# Designing a minibinder for an acyl carrier protein

How does a small protein grip a surface where exposed leucines lie among negatively charged side chains? Covering the greasy parts means pushing water away, while the charges next door need either water or a partner. That was the problem posed by this site on an acyl carrier protein from Micromonosporaceae.

The target sequence, possibly one domain of the protein: MSTDELLALIAAGIADVTGRPAPALTVDADLAALGLDSLQALELVAWAEERLRVRVPDEELATIRSIGDLSGVLAARLPAGTP

The starting design, a helical minibinder of 80 residues: SRSPRLIELILKEVISQFRDALEAGDEEAIDELLSKKQVQEAFRELEESEEYDEIVEELLEEFEEEIVEEVFERLAERLQ

Structure prediction before any mutation:
């Protein structure tokens, strides 16, 4: 899975969690600046985990502040050779 | 309905924020936190969950029983 594909997935998740279309995403955009509170960020992580069939360890959840943080922890869990 | 993992994650965050707001004496923050629809829905779903005991055990590993019980009591009152 490319970085662009992962960002598109995250944008879909933001739209699902907030009920509004996501703006164009950059890796350094903070989730809070995009309008997600801490609970919505957890919903977003769970939403992405389900679609990607991955599990982010609980200790890494606290490190997620930006789109890049989220995409990084998700990408680290994707199996080799899987998009 | 929310998965057991999501219920646990939401409630851990709620209890953490509740504790911080309580220490700050910020009752307005407490009221805002506990009035959020997703918080009340997660608590209702916990009460109906087959994994209730397992989730509560996870909360008690991280938080004191007194604070967990206070949050649950206040949430239960708001669902009435």
């Amino acid at each position: 899975m490319s970085t662009d594909e992962l960002l598109a997935l995250i944008a879909a998740g933001i739209a699902d969690v907030t009920g509004r279309p996501a703006p164009a995403l950059t890796v350094d955009a903070d989730l809070a600046a995009l309008g997600l509170d801490s609970l919505q960020a957890l919903e977003l992580v769970a939403w992405a985990e389900e679609r990607l069939r991955v599990r982010v360890p609980d200790e890494e959840l606290a490190t997620i502040r930006s789109i890049g943080d989220l995409s990084g922890v998700l990408a680290a869990r994707l199996p080799a050779g899987t998009p | 309905s929310r998965s057991p993992r999501l219920i646990e994650l939401i409630l851990k965050e709620v209890i953490s924020q509740f504790r911080d707001a309580l220490e700050a004496g910020d009752e307005e923050a407490i009221d805002e936190l506990l009035s959020k629809k997703q918080v009340q829905e997660a608590f209702r779903e916990l009460e109906e969950s087959e994994e209730y005991d397992e989730i509560v055990e996870e909360l008690l590993e991280e938080f004191e029983e007194e604070i967990v019980e206070e949050v649950f009591e206040r949430l239960a009152e708001r669902l009435q």

All structures and binding effects here were predicted by a model, and none is an experimental finding. Every substitution was made in the binder, and each mutant was built on and compared with the current lead, the best design up to that point.

1. The first mutant combined Leu9→Lys, Ile10→Val and Glu13→Ile in helix 1. Leu9 had rested on target Leu42 and Leu61, Ile10 had grazed target Leu39 and Leu42, and Glu13 had covered that pair while hydrogen bonding to target Ser38. Next to the starting design, the mutant was predicted to bind worse. Lys9 found no steady partner, Ile13 could not hydrogen bond, and the binder shifted, breaking salt bridges to target Glu43 and Glu49. Lysine probably suited the leucine patch poorly.

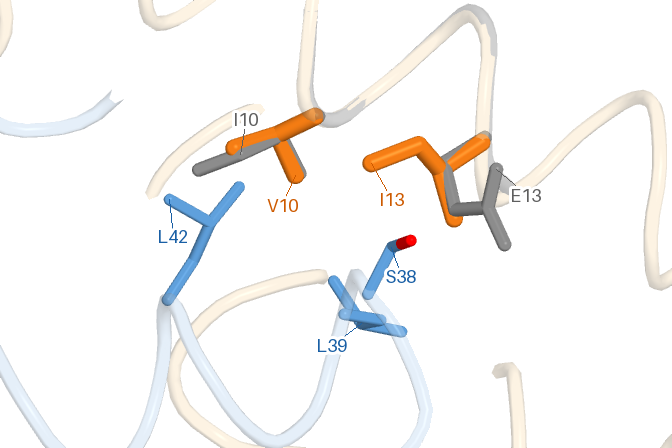
Glu13→Ile and Ile10→Val near target Ser38, Leu39 and Leu42, with the old binder laid onto the new pose, old side chains gray, new ones orange and target residues blue. Only one of the repeated predictions is pictured each time, with dashes for its possible hydrogen bonds; the text counts only contacts that most of the models share.

2. Arg2→Tyr replaced a loop residue salt-bridged to target Glu43, and Val39→Thr a helix 3 residue that brushed target Leu39. The computed verdict was beneficial, and this became the current lead. Tyr2 both lay against Glu43 and hydrogen bonded to it, Thr39 stayed peripheral, and binder Lys36 settled onto target Leu39. The added packing may explain the gain, though neither substitution was tested alone.

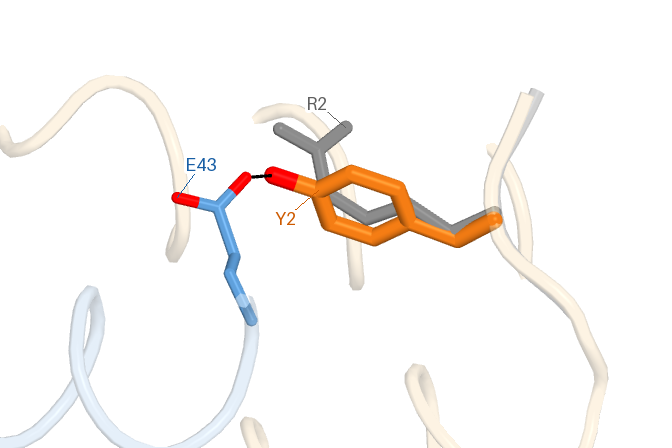
Arg2→Tyr beside target Glu43.

3. Tyr2→Arg came with Val14→Ala and Ala76→Ser. Tyr2 had held target Glu43, Val14 in helix 1 had covered target Leu39, and Ala76 in helix 5 had no steady contact. The mutant was expected to bind far less avidly than the current lead. Arg2 hardly reached Glu43 and Ala14 lost Leu39, so thinner packing at both places was the likely cost.

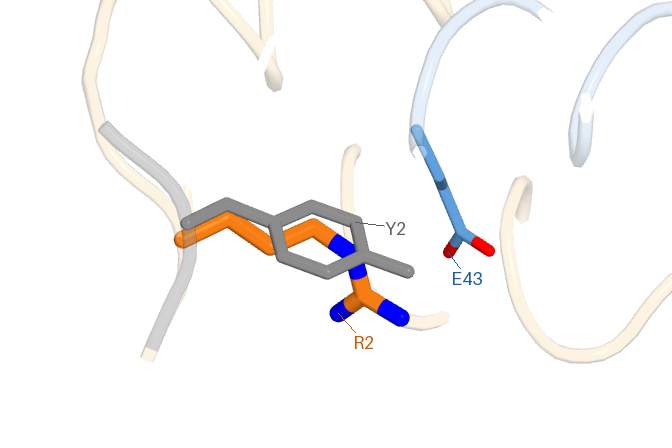
Tyr2→Arg beside target Glu43.

4. Glu8→Arg reversed a helix 1 charge close to target Asp58, while Glu64→Pro in a loop and Glu73→Arg in helix 5 changed residues outside the interface. Given these substitutions, the mutant was expected to surpass the current lead, and all three were kept. Arg8 formed a salt bridge with Asp58, and the other two remained out of contact. Relief of repulsion, locally or through the binder's overall charge, was a plausible reason.

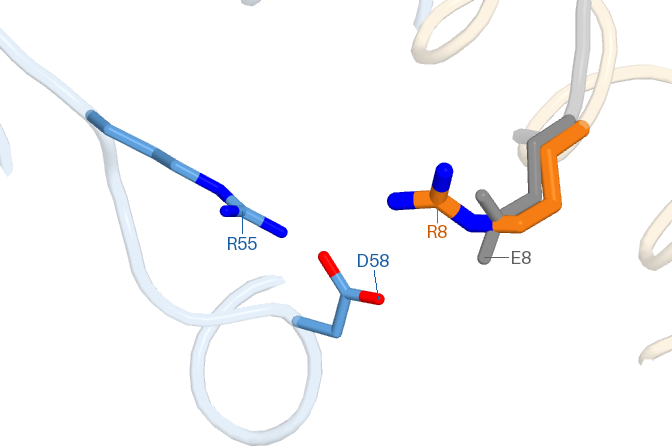
Glu8→Arg near target Arg55 and Asp58.

5. Gln17→Asn shortened a helix 1 side chain hydrogen bonded to target Ser38. Gln38→Tyr enlarged one in helix 3 that touched target Leu39 and hydrogen bonded to target Glu43. Together they strongly disfavored predicted binding. The binder could not be placed reliably, so no contacts explained the result, although both glutamines may have offered a reach that their replacements could not match.

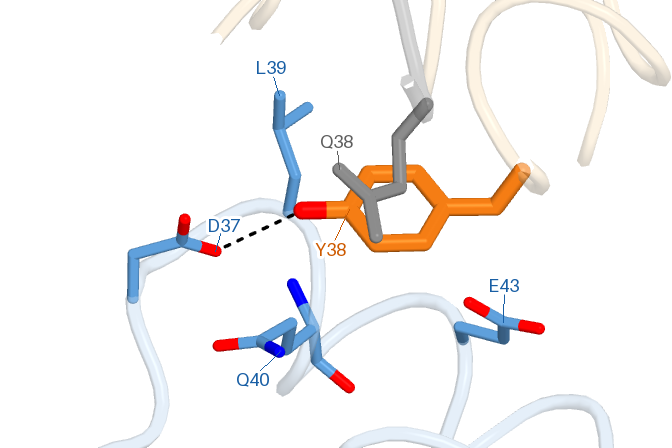
Gln38→Tyr among target Asp37, Leu39, Gln40 and Glu43.

6. This mutant carried Arg8→Asn, Leu33→Ala and Lys36→Leu. Arg8 had paired with target Asp58, Leu33 in helix 2 had skimmed target Leu39, and loop residue Lys36 had lain on that leucine while pairing with target Asp37. Modelled binding was far worse than the current lead's. Leu36 kept the packing, but both salt bridges vanished and binder Tyr2 released target Glu43. A new bridge from binder Lys12 to Asp58 apparently could not compensate.

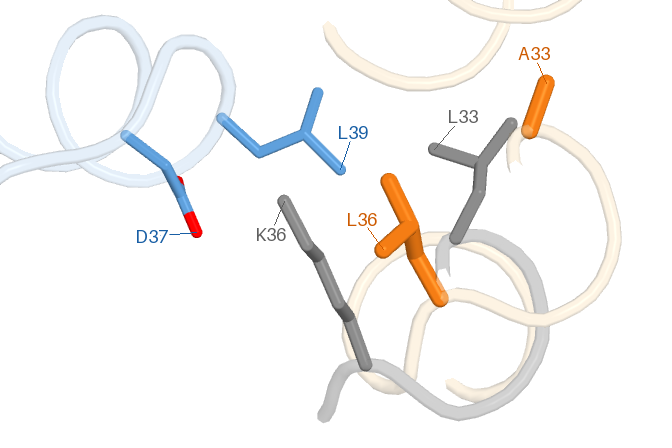
Lys36→Leu and Leu33→Ala near target Asp37 and Leu39.

7. Tyr2→Pro and Arg8→Ile replaced partners of target Glu43 and Asp58, respectively, and Arg73→Glu changed a position outside the interface. The combination was computed to be detrimental. None of the new residues engaged the target steadily, and binder Leu6 and Leu9 slipped off target Leu42. Neither proline nor isoleucine has a side chain that can hydrogen bond to a carboxylate, which may have loosened this end of the helix.

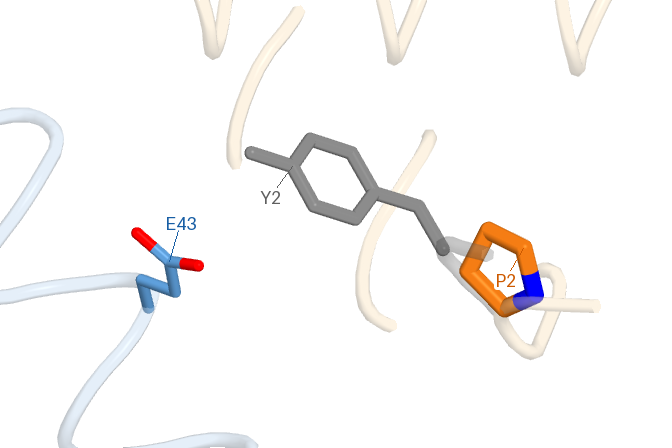
Tyr2→Pro beside target Glu43.

8. Leu6→Met changed a helix 1 residue nestled against target Leu42, Glu43 and Ala46. With it came Glu13→Lys and Lys36→Val, replacing partners of target Ser38 and Asp37. This binder was predicted to bind much less avidly than the current lead. No dependable arrangement of the complex emerged, leaving the cause open, though valine could not have preserved the salt bridge to Asp37.

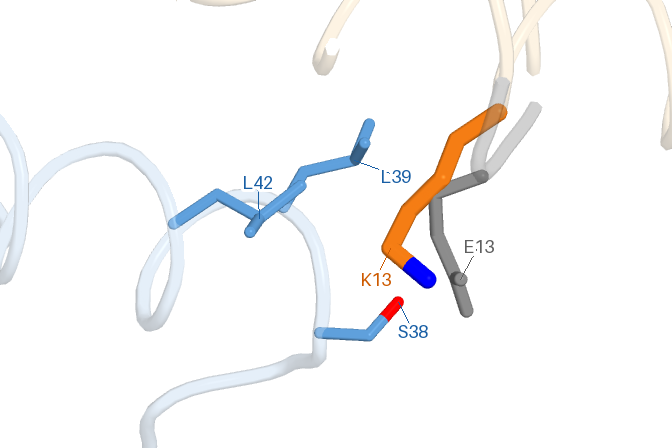
Glu13→Lys near target Ser38, Leu39 and Leu42.

9. Ile10→Leu reshaped a side chain that only grazed target Leu39 and Leu42, while Lys37→Arg and Phe43→Tyr altered helix 3 residues with no steady contact. The mutant was expected to outdo the current lead, and it took over. Leu10 packed against both leucines, Arg37 bridged to target Glu43 and hydrogen bonded to the backbone of target Val17, and Tyr43 stayed unengaged. Leucine branches farther from the backbone than isoleucine, and arginine spreads its hydrogen bond donors more widely than lysine, so both may have improved reach.

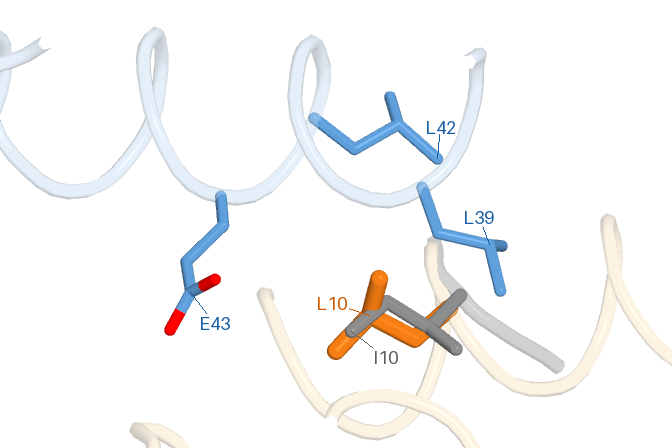
Ile10→Leu near target Leu39, Leu42 and Glu43.

10. Next came Arg5→Lys, Leu6→Tyr and Gln38→His. Arg5 in helix 1 had bridged target Glu49 and Asp58, leaned on target Arg55 and hydrogen bonded to the backbone of target Val56. Leu6 had sat against target Leu42, Glu43 and Ala46, and Gln38 against target Leu39 and Glu43. The set heavily disfavored modelled binding. No trustworthy pose was available to show why, but lysine may have been unable to sustain arginine's network, or tyrosine may have been too bulky.

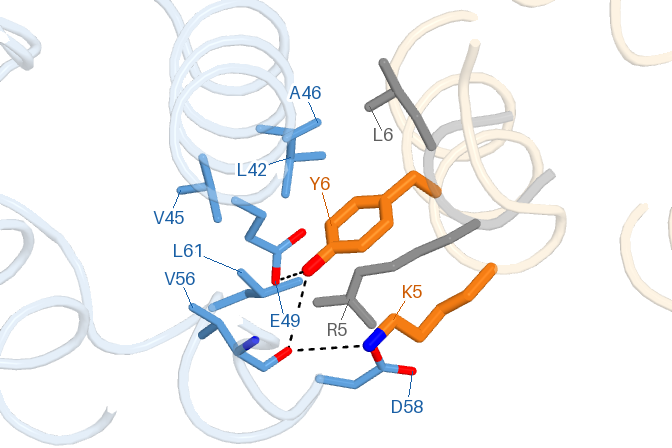
Arg5→Lys and Leu6→Tyr with target Leu42, Val45, Ala46, Glu49, Val56, Asp58 and Leu61.

11. Val14→Ala, Arg37→Lys and Thr39→Val were tried together. Val14 had packed against target Leu39, Thr39 had brushed it, and Arg37 had linked target Val17 and Glu43. Compared with the current lead, the mutant was predicted to bind worse. Val39 gained packing on Leu39, but Ala14 scarcely reached it and Lys37 made neither of arginine's contacts. Positive charge alone seemed insufficient at binder position 37.

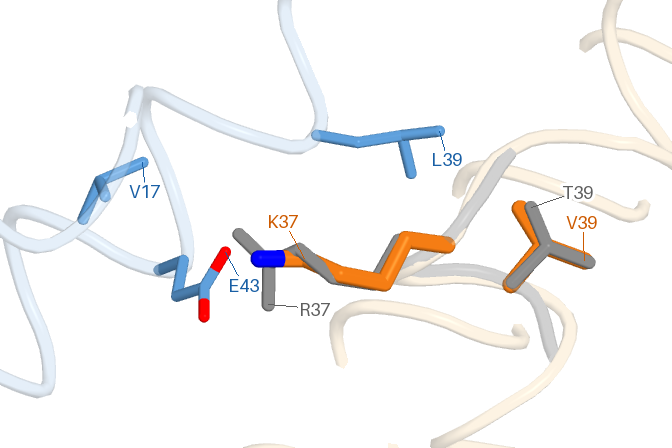
Arg37→Lys and Thr39→Val near target Val17, Leu39 and Glu43.

12. Leu10→Ile, Lys36→Ile and Thr39→Phe all changed neighbors of target Leu39. Leu10 had also touched target Leu42, and Lys36 had paired with target Asp37. The computed verdict was severely detrimental. Both isoleucines made only glancing contact, Phe39 made none that lasted, and binder Glu13 and Gln17 lost their hydrogen bonds to target Ser38. A poorer fit around Leu39 probably disturbed the polar contacts beside it.

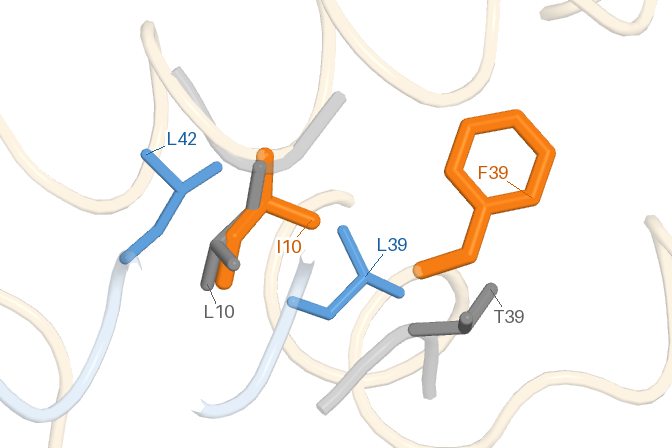
Leu10→Ile and Thr39→Phe near target Leu39 and Leu42.

13. Tyr2→Phe took the hydroxyl off a partner of target Glu43, while Leu33→Pro and Thr39→Phe replaced residues at the fringe of target Leu39. The resulting binder was expected to bind far less avidly than the current lead. Phe39 settled on Leu39, but Phe2 only skimmed Glu43, Leu10 lost its packing and Glu13 lost its hydrogen bond to target Ser38. The missing hydroxyl may have mattered, and proline could have distorted helix 2.

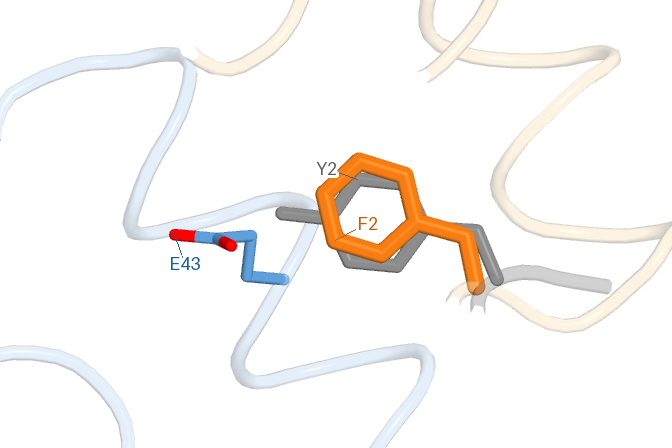
Tyr2→Phe beside target Glu43.

14. This mutant joined Glu13→Trp, Leu33→Met and Arg37→His. The old residues had, respectively, hydrogen bonded to target Ser38, grazed target Leu39, and held target Val17 and Glu43. It was expected to fall short of the current lead. Trp13 still covered target Ser38, Leu39 and Leu42, but without the hydrogen bond, while Met33 and His37 found no steady partners. Binder Tyr2 and Arg8 also let go, suggesting that bulk could not replace the lost polar contacts.

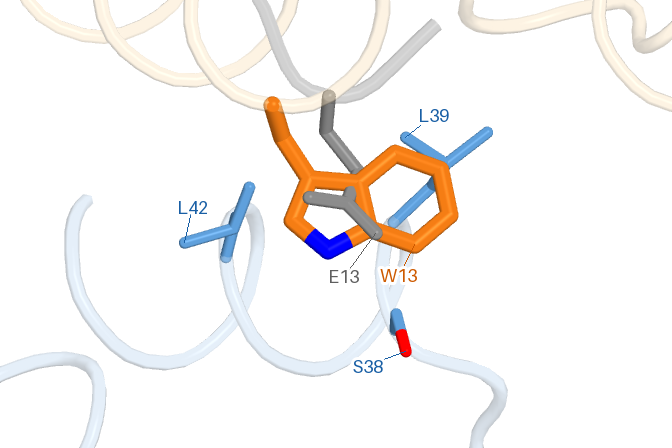
Glu13→Trp near target Ser38, Leu39 and Leu42.

15. Arg8→Tyr replaced a residue salt-bridged to target Asp58, and Val14→Ile enlarged one resting on target Leu39. The pair had a roughly neutral influence on predicted binding, so the current lead stayed. Tyr8 made no steady contact, and Ile14 remained on Leu39 while binder Lys36 came off it. Either the Arg8 bridge was dispensable, perhaps because binder Arg5 already served Asp58, or isoleucine offset its loss.

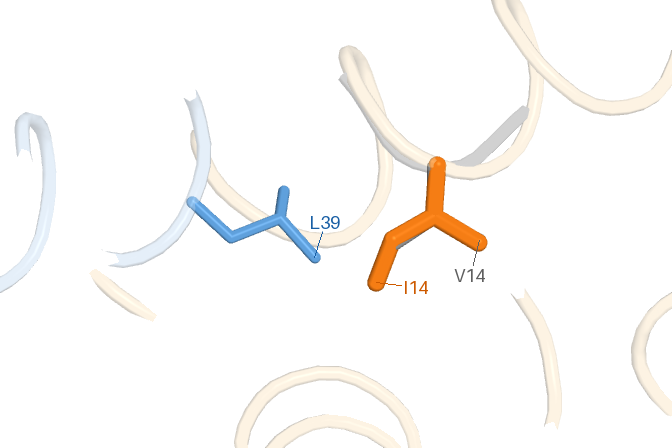
Val14→Ile beside target Leu39.

16. Arg8→Glu, Lys36→Arg and Arg37→Lys changed residues paired with target Asp58, Asp37 and Glu43, respectively. Next to the current lead, the mutant was modelled as binding far worse. All three salt bridges disappeared, although Arg36 still lay on target Leu39. Returning an acid to the neighborhood of Asp58 probably hurt, and the two basic positions appeared to depend on shape as well as charge.

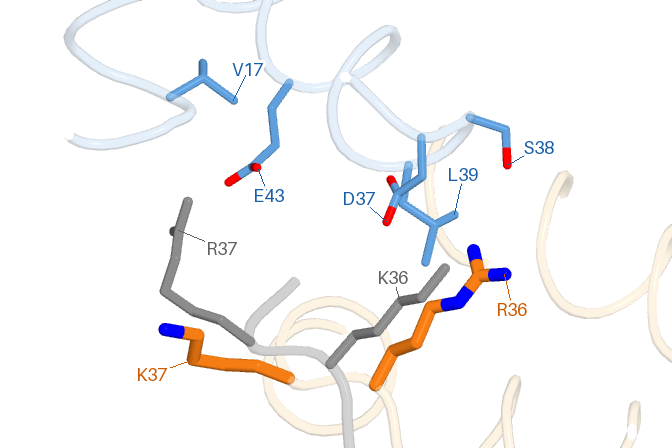
Lys36→Arg and Arg37→Lys with target Val17, Asp37, Ser38, Leu39 and Glu43.

17. Leu6→Ala, Glu13→Tyr and Ser16→Arg all fell in helix 1. Leu6 had touched target Leu42, Glu43 and Ala46, Glu13 had engaged target Ser38, Leu39 and Leu42, and Ser16 had no steady partner. The predicted effect was detrimental. Tyr13 reproduced glutamate's contacts and Arg16 added none, while Ala6 merely brushed Ala46. Binder Leu10, Val14 and Gln17 also lost contacts, so trading bulk along the helix may have unseated it.

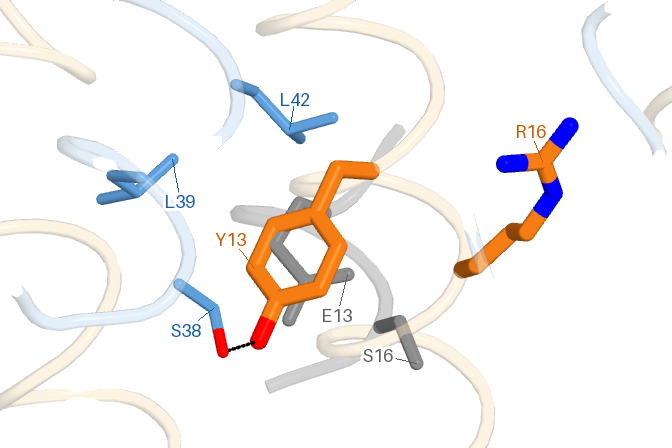
Glu13→Tyr and Ser16→Arg with target Ser38, Leu39 and Leu42.

18. Leu9→Ala and Gln17→Asn shortened side chains that had packed against target Leu61 and hydrogen bonded to target Ser38, respectively. This binder was predicted to bind less avidly than the current lead. Ala9 touched target Leu42 instead of Leu61, and Asn17 hardly met Ser38. Both were probably too short to do their predecessors' jobs.

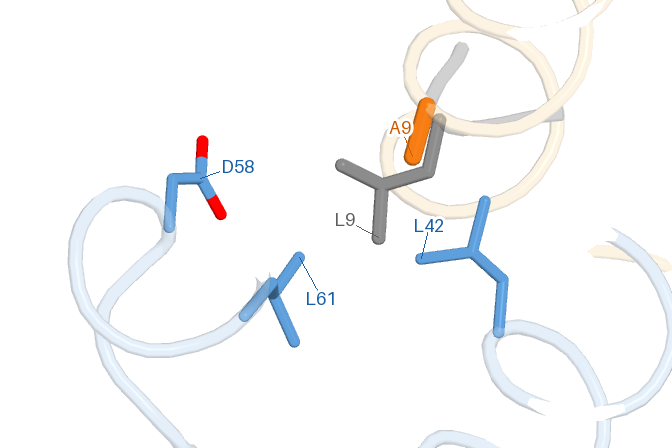
Leu9→Ala near target Leu42, Asp58 and Leu61.

The best design overall was mutant 9, which carried Arg2→Tyr, Glu8→Arg, Ile10→Leu, Lys37→Arg, Val39→Thr, Phe43→Tyr, Glu64→Pro and Glu73→Arg. It was predicted to bind far better than the starting design, with a confidently modelled interface.

Its sequence: SYSPRLIRLLLKEVISQFRDALEAGDEEAIDELLSKRQTQEAYRELEESEEYDEIVEELLEEFPEEIVEEVFRRLAERLQ

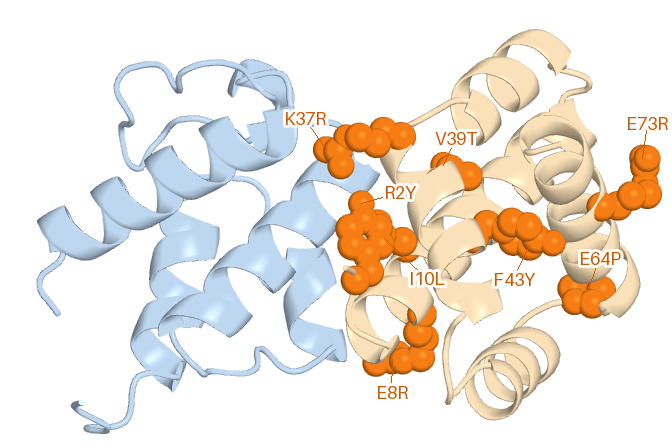
The final complex, with the target pale blue, the binder pale orange and side chains that differ from the start as orange spheres.

What did this target want from a binder? The predictions favored a closely fitted aliphatic face on helix 1, with Leu6, Leu9, Leu10 and Val14 covering target Leu39, Leu42, Ala46 and Leu61. Isoleucine appeared acceptable at binder position 14, but packed less fully than leucine at position 10. Beside this face, binder Glu13 and Gln17 were long and polar enough to hydrogen bond to target Ser38.

Around the rim, the predictions favored a well-shaped partner for each acid. Binder Arg5 served target Glu49 and Asp58, binder Lys36 served target Asp37, and binder Tyr2, Arg37 and Gln38 converged on target Glu43. Both of those arginines also reached the target's backbone. At binder position 8, avoiding a negative charge may have mattered more than making a salt bridge.

The predictions disfavored mutants that trimmed the aliphatic face to alanine, put lysine into it, placed proline in helix 2 or stripped polar partners from the rim. Mutants that swapped the final design's lysine and arginine choices at positions 5, 36 or 37 also fared poorly. Because substitutions always came in groups, these preferences remain inferences, but together they favor covering the target's leucines snugly and meeting its acids with side chains of suitable reach as well as charge.